# Editing a helical minibinder against a DUF2288 protein

The site on this DUF2288 domain-containing protein from Pseudomonadota poses a mixed chemical problem. Nonpolar side chains lie among charged groups and exposed backbone, so a binder must cover greasy surface without stranding polar atoms away from water.

Target sequence: MTDTSPLSSADQQLLRAKLNTETARIHWQELQRYFAAGKLISVAAELDLIEVAYQLASDNAAQLQQWLAAGLVQRVQDDQASQWQADEQEFWAVVVRPWVVIQPMKKEAH

Starting binder, 71 residues: NNQEEDDFRELRYQLKLRGIKRLYMEAAAALANNGDGENAARIRTMMMMLMMLYPRTYREYMRFRARRARQ

Here is the predicted structure of the unmutated complex.
């Protein structure tokens, strides 16, 4: 039996907990150099950032391809970057090598 | 290149430190709000998992916390 079988339930919980622990708030100013290097992947508001990070860390190419095709996950585009620079946007971010996976935080209401 | 790798490593480290601090503060707040054994046990388990997964970072955080408490 190959070791590509699913992790045990406990090991899956540990990986999600690790990714959650490594997730933090960051401003666009701190991310700009990683955008310039092509390292940023954005996650749509309706997805769970930790789940996306988990599937990336687990090399689930089929799930990633589905999200890319739906436009729910994508490399950060120039127009997004320009808007986020102007907005001084804040993100939840987690590193899943070789990517920095980000999700815009909603701004506070008035 | 070496600068890009250093920047990437530094970002990962900074996010880990911020994330551990966030989770510790959330656990401490949840424990203070509930105070009973079931939530306290869950929080204690989460803290043990953080210690097991990130022993160096956890030790650095605990050292920082202990210094503040002893001033």
């Amino acid at each position: 039996m190959t070791d590509t079988s699913p992790l045990s339930s406990a090991d899956q919980q540990l990986l999600r907990a690790k990714l959650n622990t490594e997730t933090a708030r960051i401003h666009w100013q701190e991310l700009q150099r990683y955008f310039a290097a092509g390292k940023l992947i954005s996650v749509a508001a309706e997805l769970d950032l930790i789940e996306v990070a988990y599937q990336l860390a687990s090399d689930n190419a089929a799930q990633l391809q589905q999200w890319l095709a739906a436009g729910l996950v994508q490399r950060v585009q120039d127009d997004q970057a320009s808007q986020w620079q102007a907005d001084e946007q804040e993100f939840w971010a987690v590193v899943v090598r070789p990517w920095v996976v980000i999700q815009p935080m909603k701004k506070e209401a008035h | 290149n070496n600068q890009e790798e250093d920047d990437f490593r530094e970002l990962r480290y900074q996010l880990k430190l911020r994330g551990i601090k966030r989770l510790y503060m959330e656990a401490a707040a949840a424990l203070a709000n509930n105070g009973d054994g079931e939530n306290a046990a869950r929080i204690r388990t989460m803290m043990m998992m953080l210690m097991m997964l990130y022993p160096r970072t956890y030790r650095e955080y605990m050292r920082f916390r202990a210094r503040r408490a002893r001033q």

Every structure here, and every gain, loss or tie, is computed rather than measured. Each round edits the best design so far. Target residues are labelled as such; all others belong to the binder, which docks mainly through its first helix.

## Round 1

Q: E4 forms a salt bridge with target K39, while R18 touches target A24, hydrogen-bonds to the target R25 backbone and pairs with target E30. What does E4Y+R18K do?

A: Predicted binding is weaker, and the starting design stays. The model finds no reliable placement for the binder, so there are no new contacts to explain the loss.

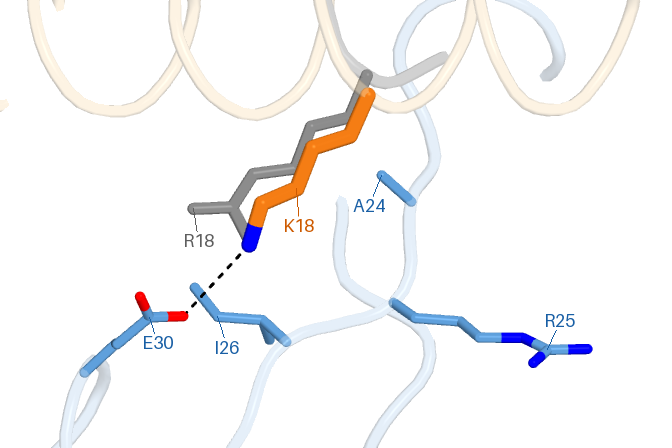
R18K beside target A24, R25, I26 and E30, with the old side chain gray, the new one orange and target residues blue. Dashes in these pictures mark polar contacts in a single prediction; the discussion ignores those that don't recur across predictions.

## Round 2

Q: L23 rests against target T21, and A30 has no lasting contact. How does L23V+A30E fare?

A: Predicted affinity is higher, and both edits are kept. V23 still meets target T21, E30 finds no partner, and L15 gains packing against target A24. The smaller valine may let the helix settle differently, though either edit could be responsible.

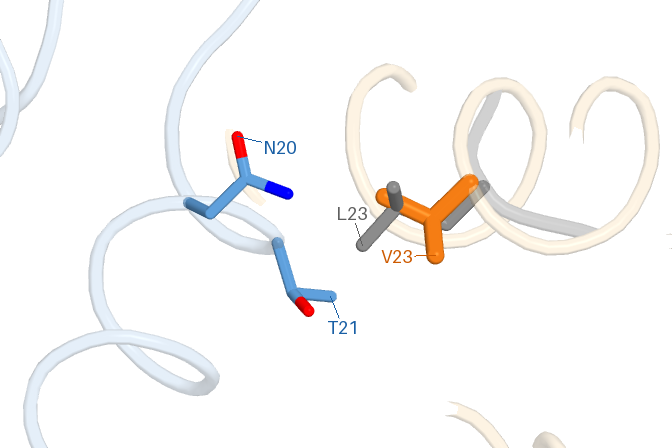
L23V beside target N20 and T21.

## Round 3

Q: R9 has no steady partner. R12 touches target V95 and pairs with target E22, close to the positive target K18. What follows from R9Q+R12H?

A: Predicted binding is much stronger, and both edits carry forward. Q9 hydrogen-bonds to target R97. H12 hydrogen-bonds to target E22 and lies against target E22 and V95, while V23 loses target T21. Removing two positive charges near target K18 and R97 plausibly eases repulsion.

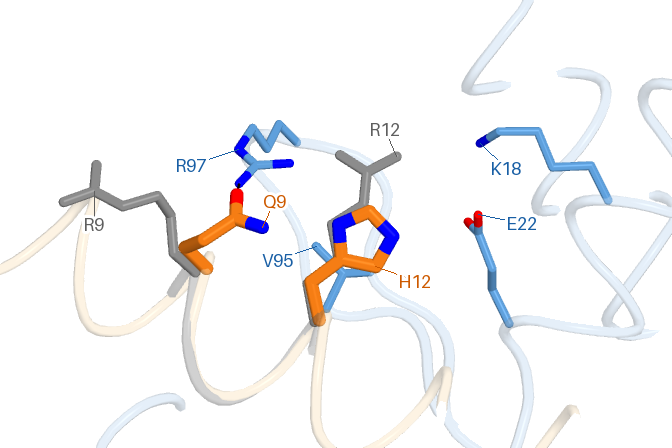
R9Q+R12H with target K18, E22, V95 and R97.

## Round 4

Q: Neither M25 in the first helix nor R70 in the second steadily touches the target. What about M25G+R70A?

A: By the model, this design is far less likely to bind, and it is dropped. Both positions stay out of contact; V23 regains target T21, but Q9 loses its bond to target R97. Glycine's flexibility may destabilize the helix that carries the interface.

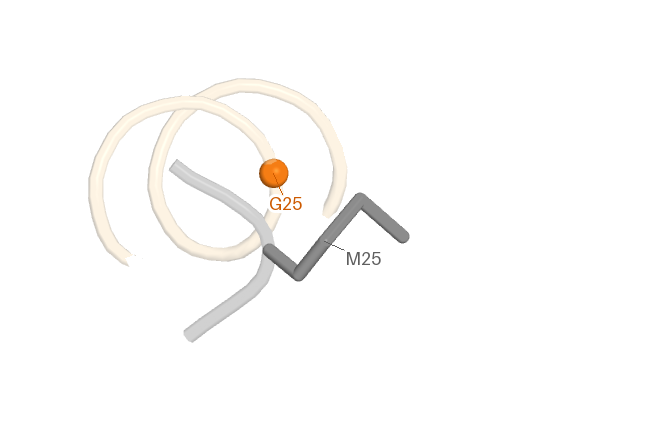
M25G, with no target residue close enough to draw.

## Round 5

Q: L15 nestles among target A24, I26, A93 and V94. R22 hydrogen-bonds to target N20 and T23 and lies against target W92. What does L15R+R22S do?

A: Predicted affinity is far lower, so neither edit stays. The binder docks differently, with R15 grazing target A36 and S22 holding nothing steadily. A charge probably suits the nonpolar patch poorly, and serine is likely too short to replace arginine's bonds.

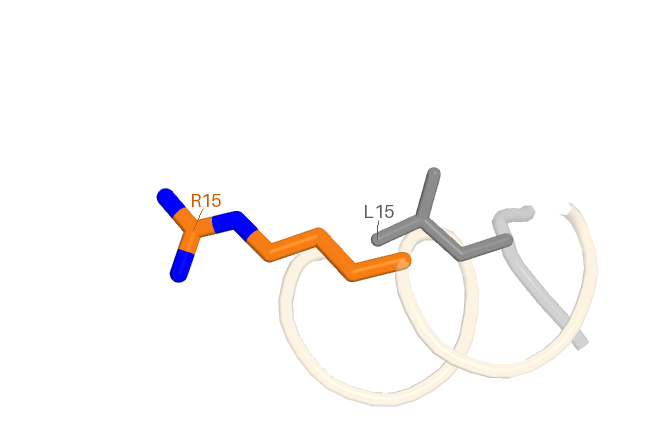
L15R, with the old binder laid onto the new pose and no target residue near enough to draw.

## Round 6

Q: E4 pairs with target K39, and G19 just brushes target T21, T23 and A24. How does E4Q+G19N fare?

A: The pair is predicted to be very damaging and is discarded. Q4 hardly reaches target K39. N19 touches target T21 and bonds to its backbone, but F8, R18 and I20 lose packing against target W99, A24 and T21 respectively. Crowding at position 19 and the lost salt bridge may both contribute.

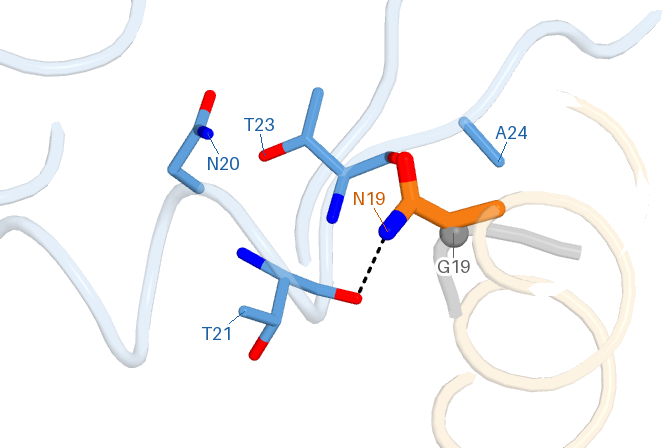
G19N beside target N20, T21, T23 and A24.

## Round 7

Q: E4 and E5 form salt bridges with target K39 and R97 respectively. What happens with E4I+E5K?

A: Predicted binding is much weaker, and the edits are dropped. Neither new residue holds a contact, and Q9 loses its bond to target R97. Replacing two acids and adding a lysine probably spoils the charge match with these positive target loops.

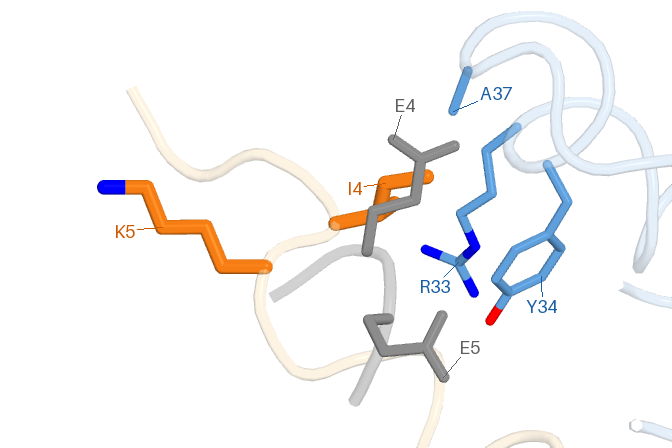
E4I+E5K with target R33, Y34 and A37, the old binder laid onto the new pose.

## Round 8

Q: E4 pairs with target K39, and Q9 hydrogen-bonds to target R97. What does E4L+Q9H bring?

A: Much lower predicted affinity leaves the best design so far unchanged. L4 lies against target A37, and H9 only skims target R97. The new nonpolar contact apparently cannot repay the loss of the polar ones.

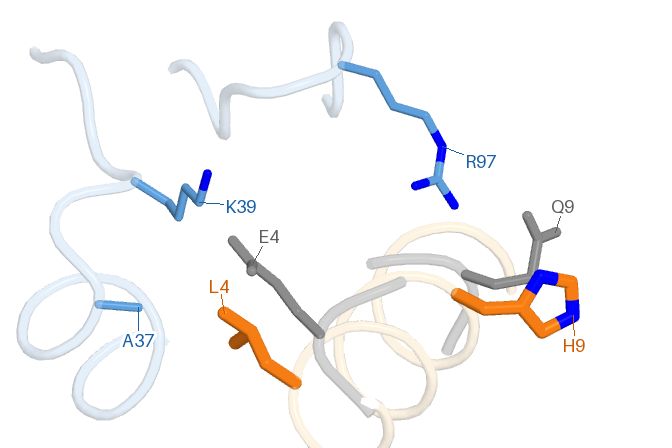
E4L+Q9H with target A37, K39 and R97.

## Round 9

Q: F8 touches target K39, V95, P98, W99 and V100. H12 bonds to target E22 and touches target V95. How does F8L+H12F fare?

A: The pair is predicted to be advantageous and is kept. L8 sits against target Y34 and P98, and F12 covers target E22 and V95 without the hydrogen bond. E5 loses its salt bridge to target R97. Leucine may fit more easily, or phenylalanine may bury the target valine better; this round cannot separate them.

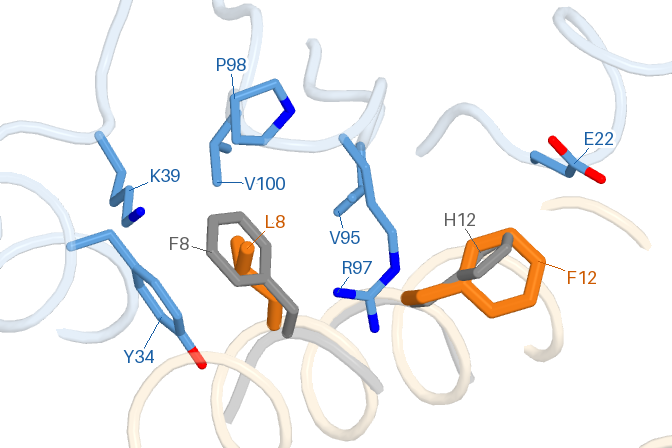
F8L+H12F with target E22, Y34, K39, V95, R97, P98 and V100.

## Round 10

Q: L8 touches target Y34 and P98, while R18 engages target A24, R25 and E30. What does L8V+R18L do?

A: It is predicted to be tolerated, with no clear gain, so L8 and R18 remain. V8 meets target Y34, V95 and V100, and L18 keeps only the packing against target A24. Arginine's polar bonds seem dispensable here, unless V8 compensates for them.

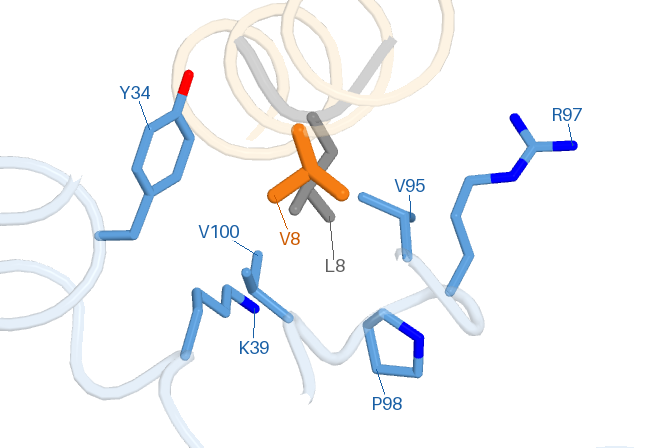
L8V among target Y34, K39, V95, R97, P98 and V100.

## Round 11

Q: D6 and N33, both in the first helix, lack steady target contacts. What comes of D6E+N33A?

A: The model makes binding far less likely, and the pair is dropped. Neither new residue engages the target. L8 loses target Y34, and V23 replaces I20 against target T21. These shifts do not readily explain so large a loss.

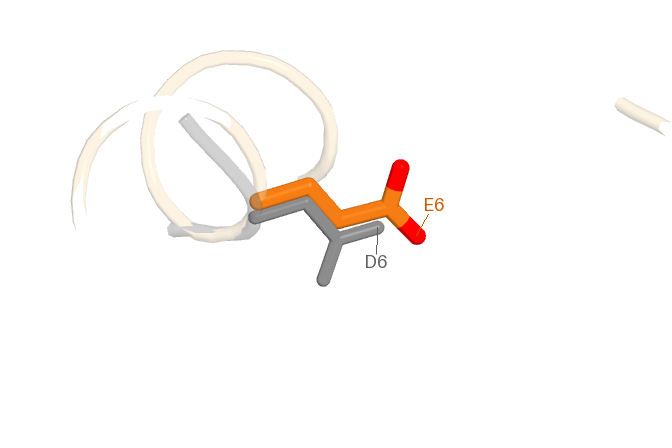
D6E, with no target residue within drawing range.

## Round 12

Q: L8 lies against target Y34 and P98, and F12 against target E22 and V95. How does L8W+F12M fare?

A: Predicted binding is far weaker, and neither edit is kept. W8 spreads over target K39, V95 and R97 through V100, while M12 touches only target V95. E5 regains its salt bridge and I20 gains a backbone bond to target T21, but Q9 loses target R97. Tryptophan may be too bulky despite its wider contact, or the ring at position 12 may be missed.

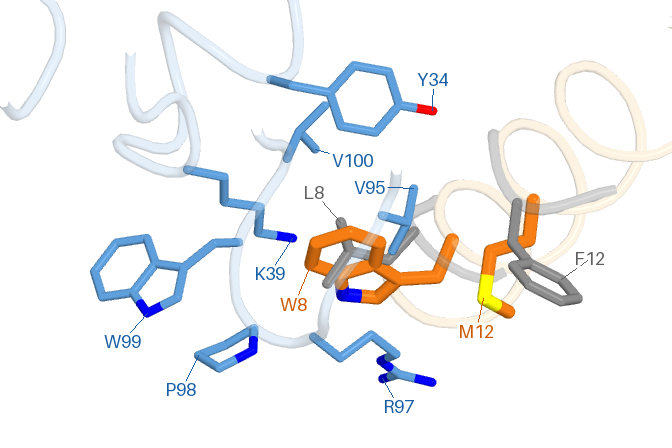
L8W+F12M with target Y34, K39, V95 and R97 through V100.

## Round 13

Q: E5 has a backbone hydrogen bond with target R97, and L50, in the second helix, grazes target T21. What about E5L+L50F?

A: This pair is predicted to be severely damaging and is set aside. L5 scarcely meets target R97, and F50 has no stable contact. K16 gains a salt bridge with target E22, but D7 loses its bridge to target R33 and its packing against target Y34. Removing the acid may loosen this end of the helix.

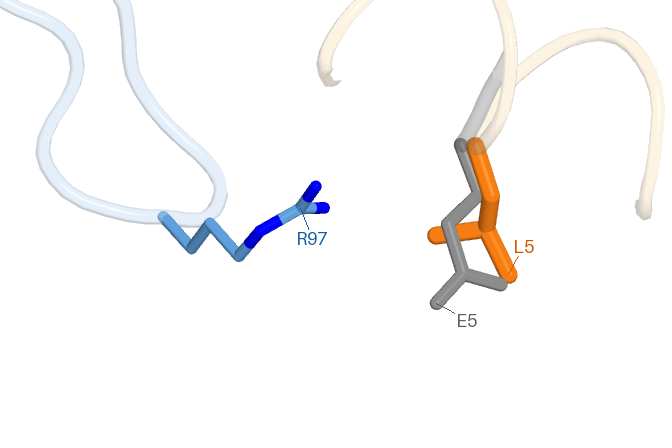
E5L beside target R97.

## Round 14

Q: F12 covers target E22 and V95, and K16 also leans on target E22. What does F12M+K16F do?

A: Predicted affinity is much lower, so the best design so far stands. M12 touches target V95 and R97, and F16 meets target T21. Both positions have let go of target E22, which may account for the loss.

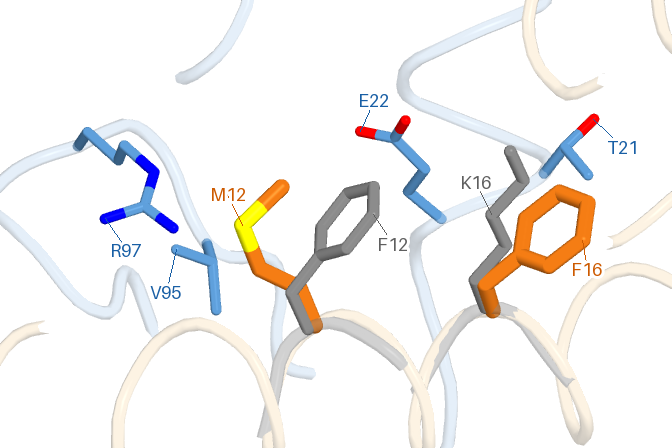
F12M+K16F with target T21, E22, V95 and R97.

## Round 15

Q: I20 touches target T21. R22 bonds to target N20 and T23 and rests on target W92. What follows from I20V+R22Y?

A: By the model, binding is much less likely, and the edits are dropped. V20 and Y22 only brush target T21 and W92 respectively. Tyrosine probably cannot reproduce the hydrogen bonds that arginine donates to the target backbone.

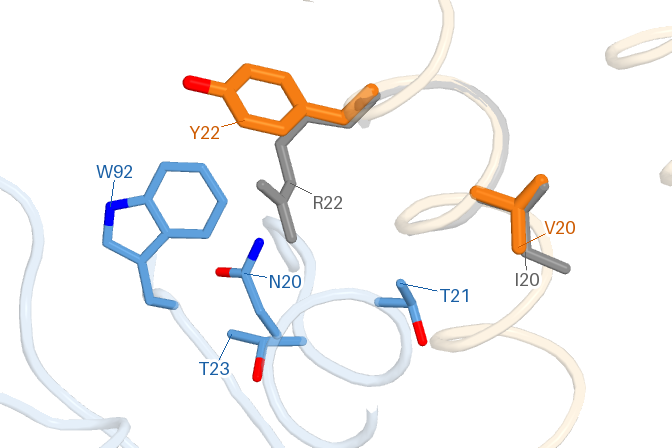
I20V+R22Y with target N20, T21, T23 and W92.

## Round 16

Q: I20 rests against target T21, while R67 in the second helix has no steady partner. How does I20V+R67A fare?

A: Predicted binding is about the same, and the edits are not adopted. V20 makes a backbone-to-backbone hydrogen bond with target T21, which V23 also touches. Since valine is tolerated here, R22Y is the likelier cause of the loss in round 15.

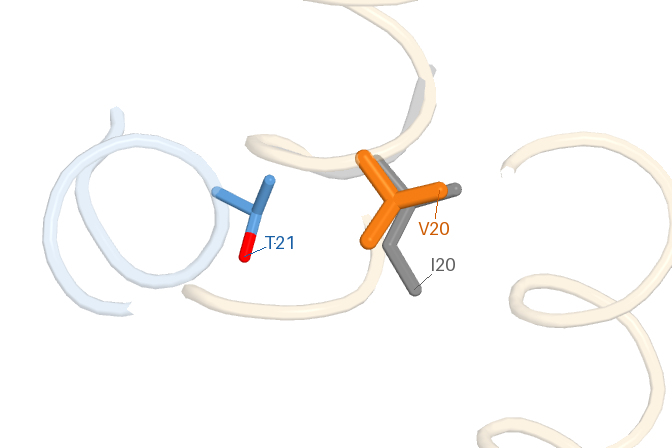
I20V beside target T21.

## Round 17

Q: D6 has no lasting contact, and Q14 lightly touches target E30. What does D6E+Q14V do?

A: Predicted affinity is essentially unchanged, and the best design so far stays. Neither new residue holds the target, though E5 regains its salt bridge with target R97. Tolerance of D6E here points toward N33A in round 11, perhaps through an effect on the binder's fold.

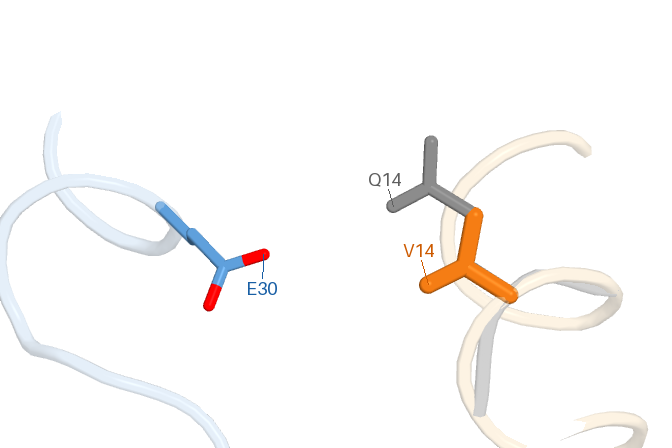
Q14V beside target E30.

## What the target wants from a binder

The overall best design comes from round 9 and carries F8L+R9Q+R12F+L23V+A30E. Its predicted binding is much stronger than that of the starting design, and its interface is modelled with confidence.

Final sequence: NNQEEDDLQELFYQLKLRGIKRVYMEAAAELANNGDGENAARIRTMMMMLMMLYPRTYREYMRFRARRARQ

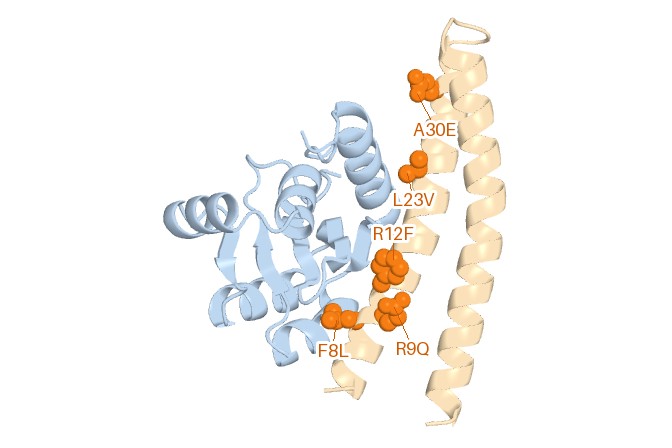
The final complex, with the target pale blue, the binder pale orange and side chains that differ from the start as orange spheres.

The predictions favor a helix with a nonpolar face: L8, L11, F12 and L15 cover target Y34, the strand residues around target V95, and target A24 and I26. Because edits came in pairs, single-position preferences are inferences. Position 8 appears to suit leucine or valine, position 12 an uncharged ring, and position 15 leucine.

Around that face, the favored designs keep acids at positions 4, 5 and 7, near target K39, R97 and R33. They place glutamine at 9 to bond with target R97, lysine at 16 against target E22, and arginine at 22 to reach the backbone of target N20 and T23. Positions 14, 18 and 20 seem more forgiving.

The predictions disfavor extra positive charge near target K18 and R97, a charge at position 15, tryptophan at 8 and methionine at 12. They also argue for keeping G19 small and leaving M25 and N33 alone, although those two make no steady contact with the target.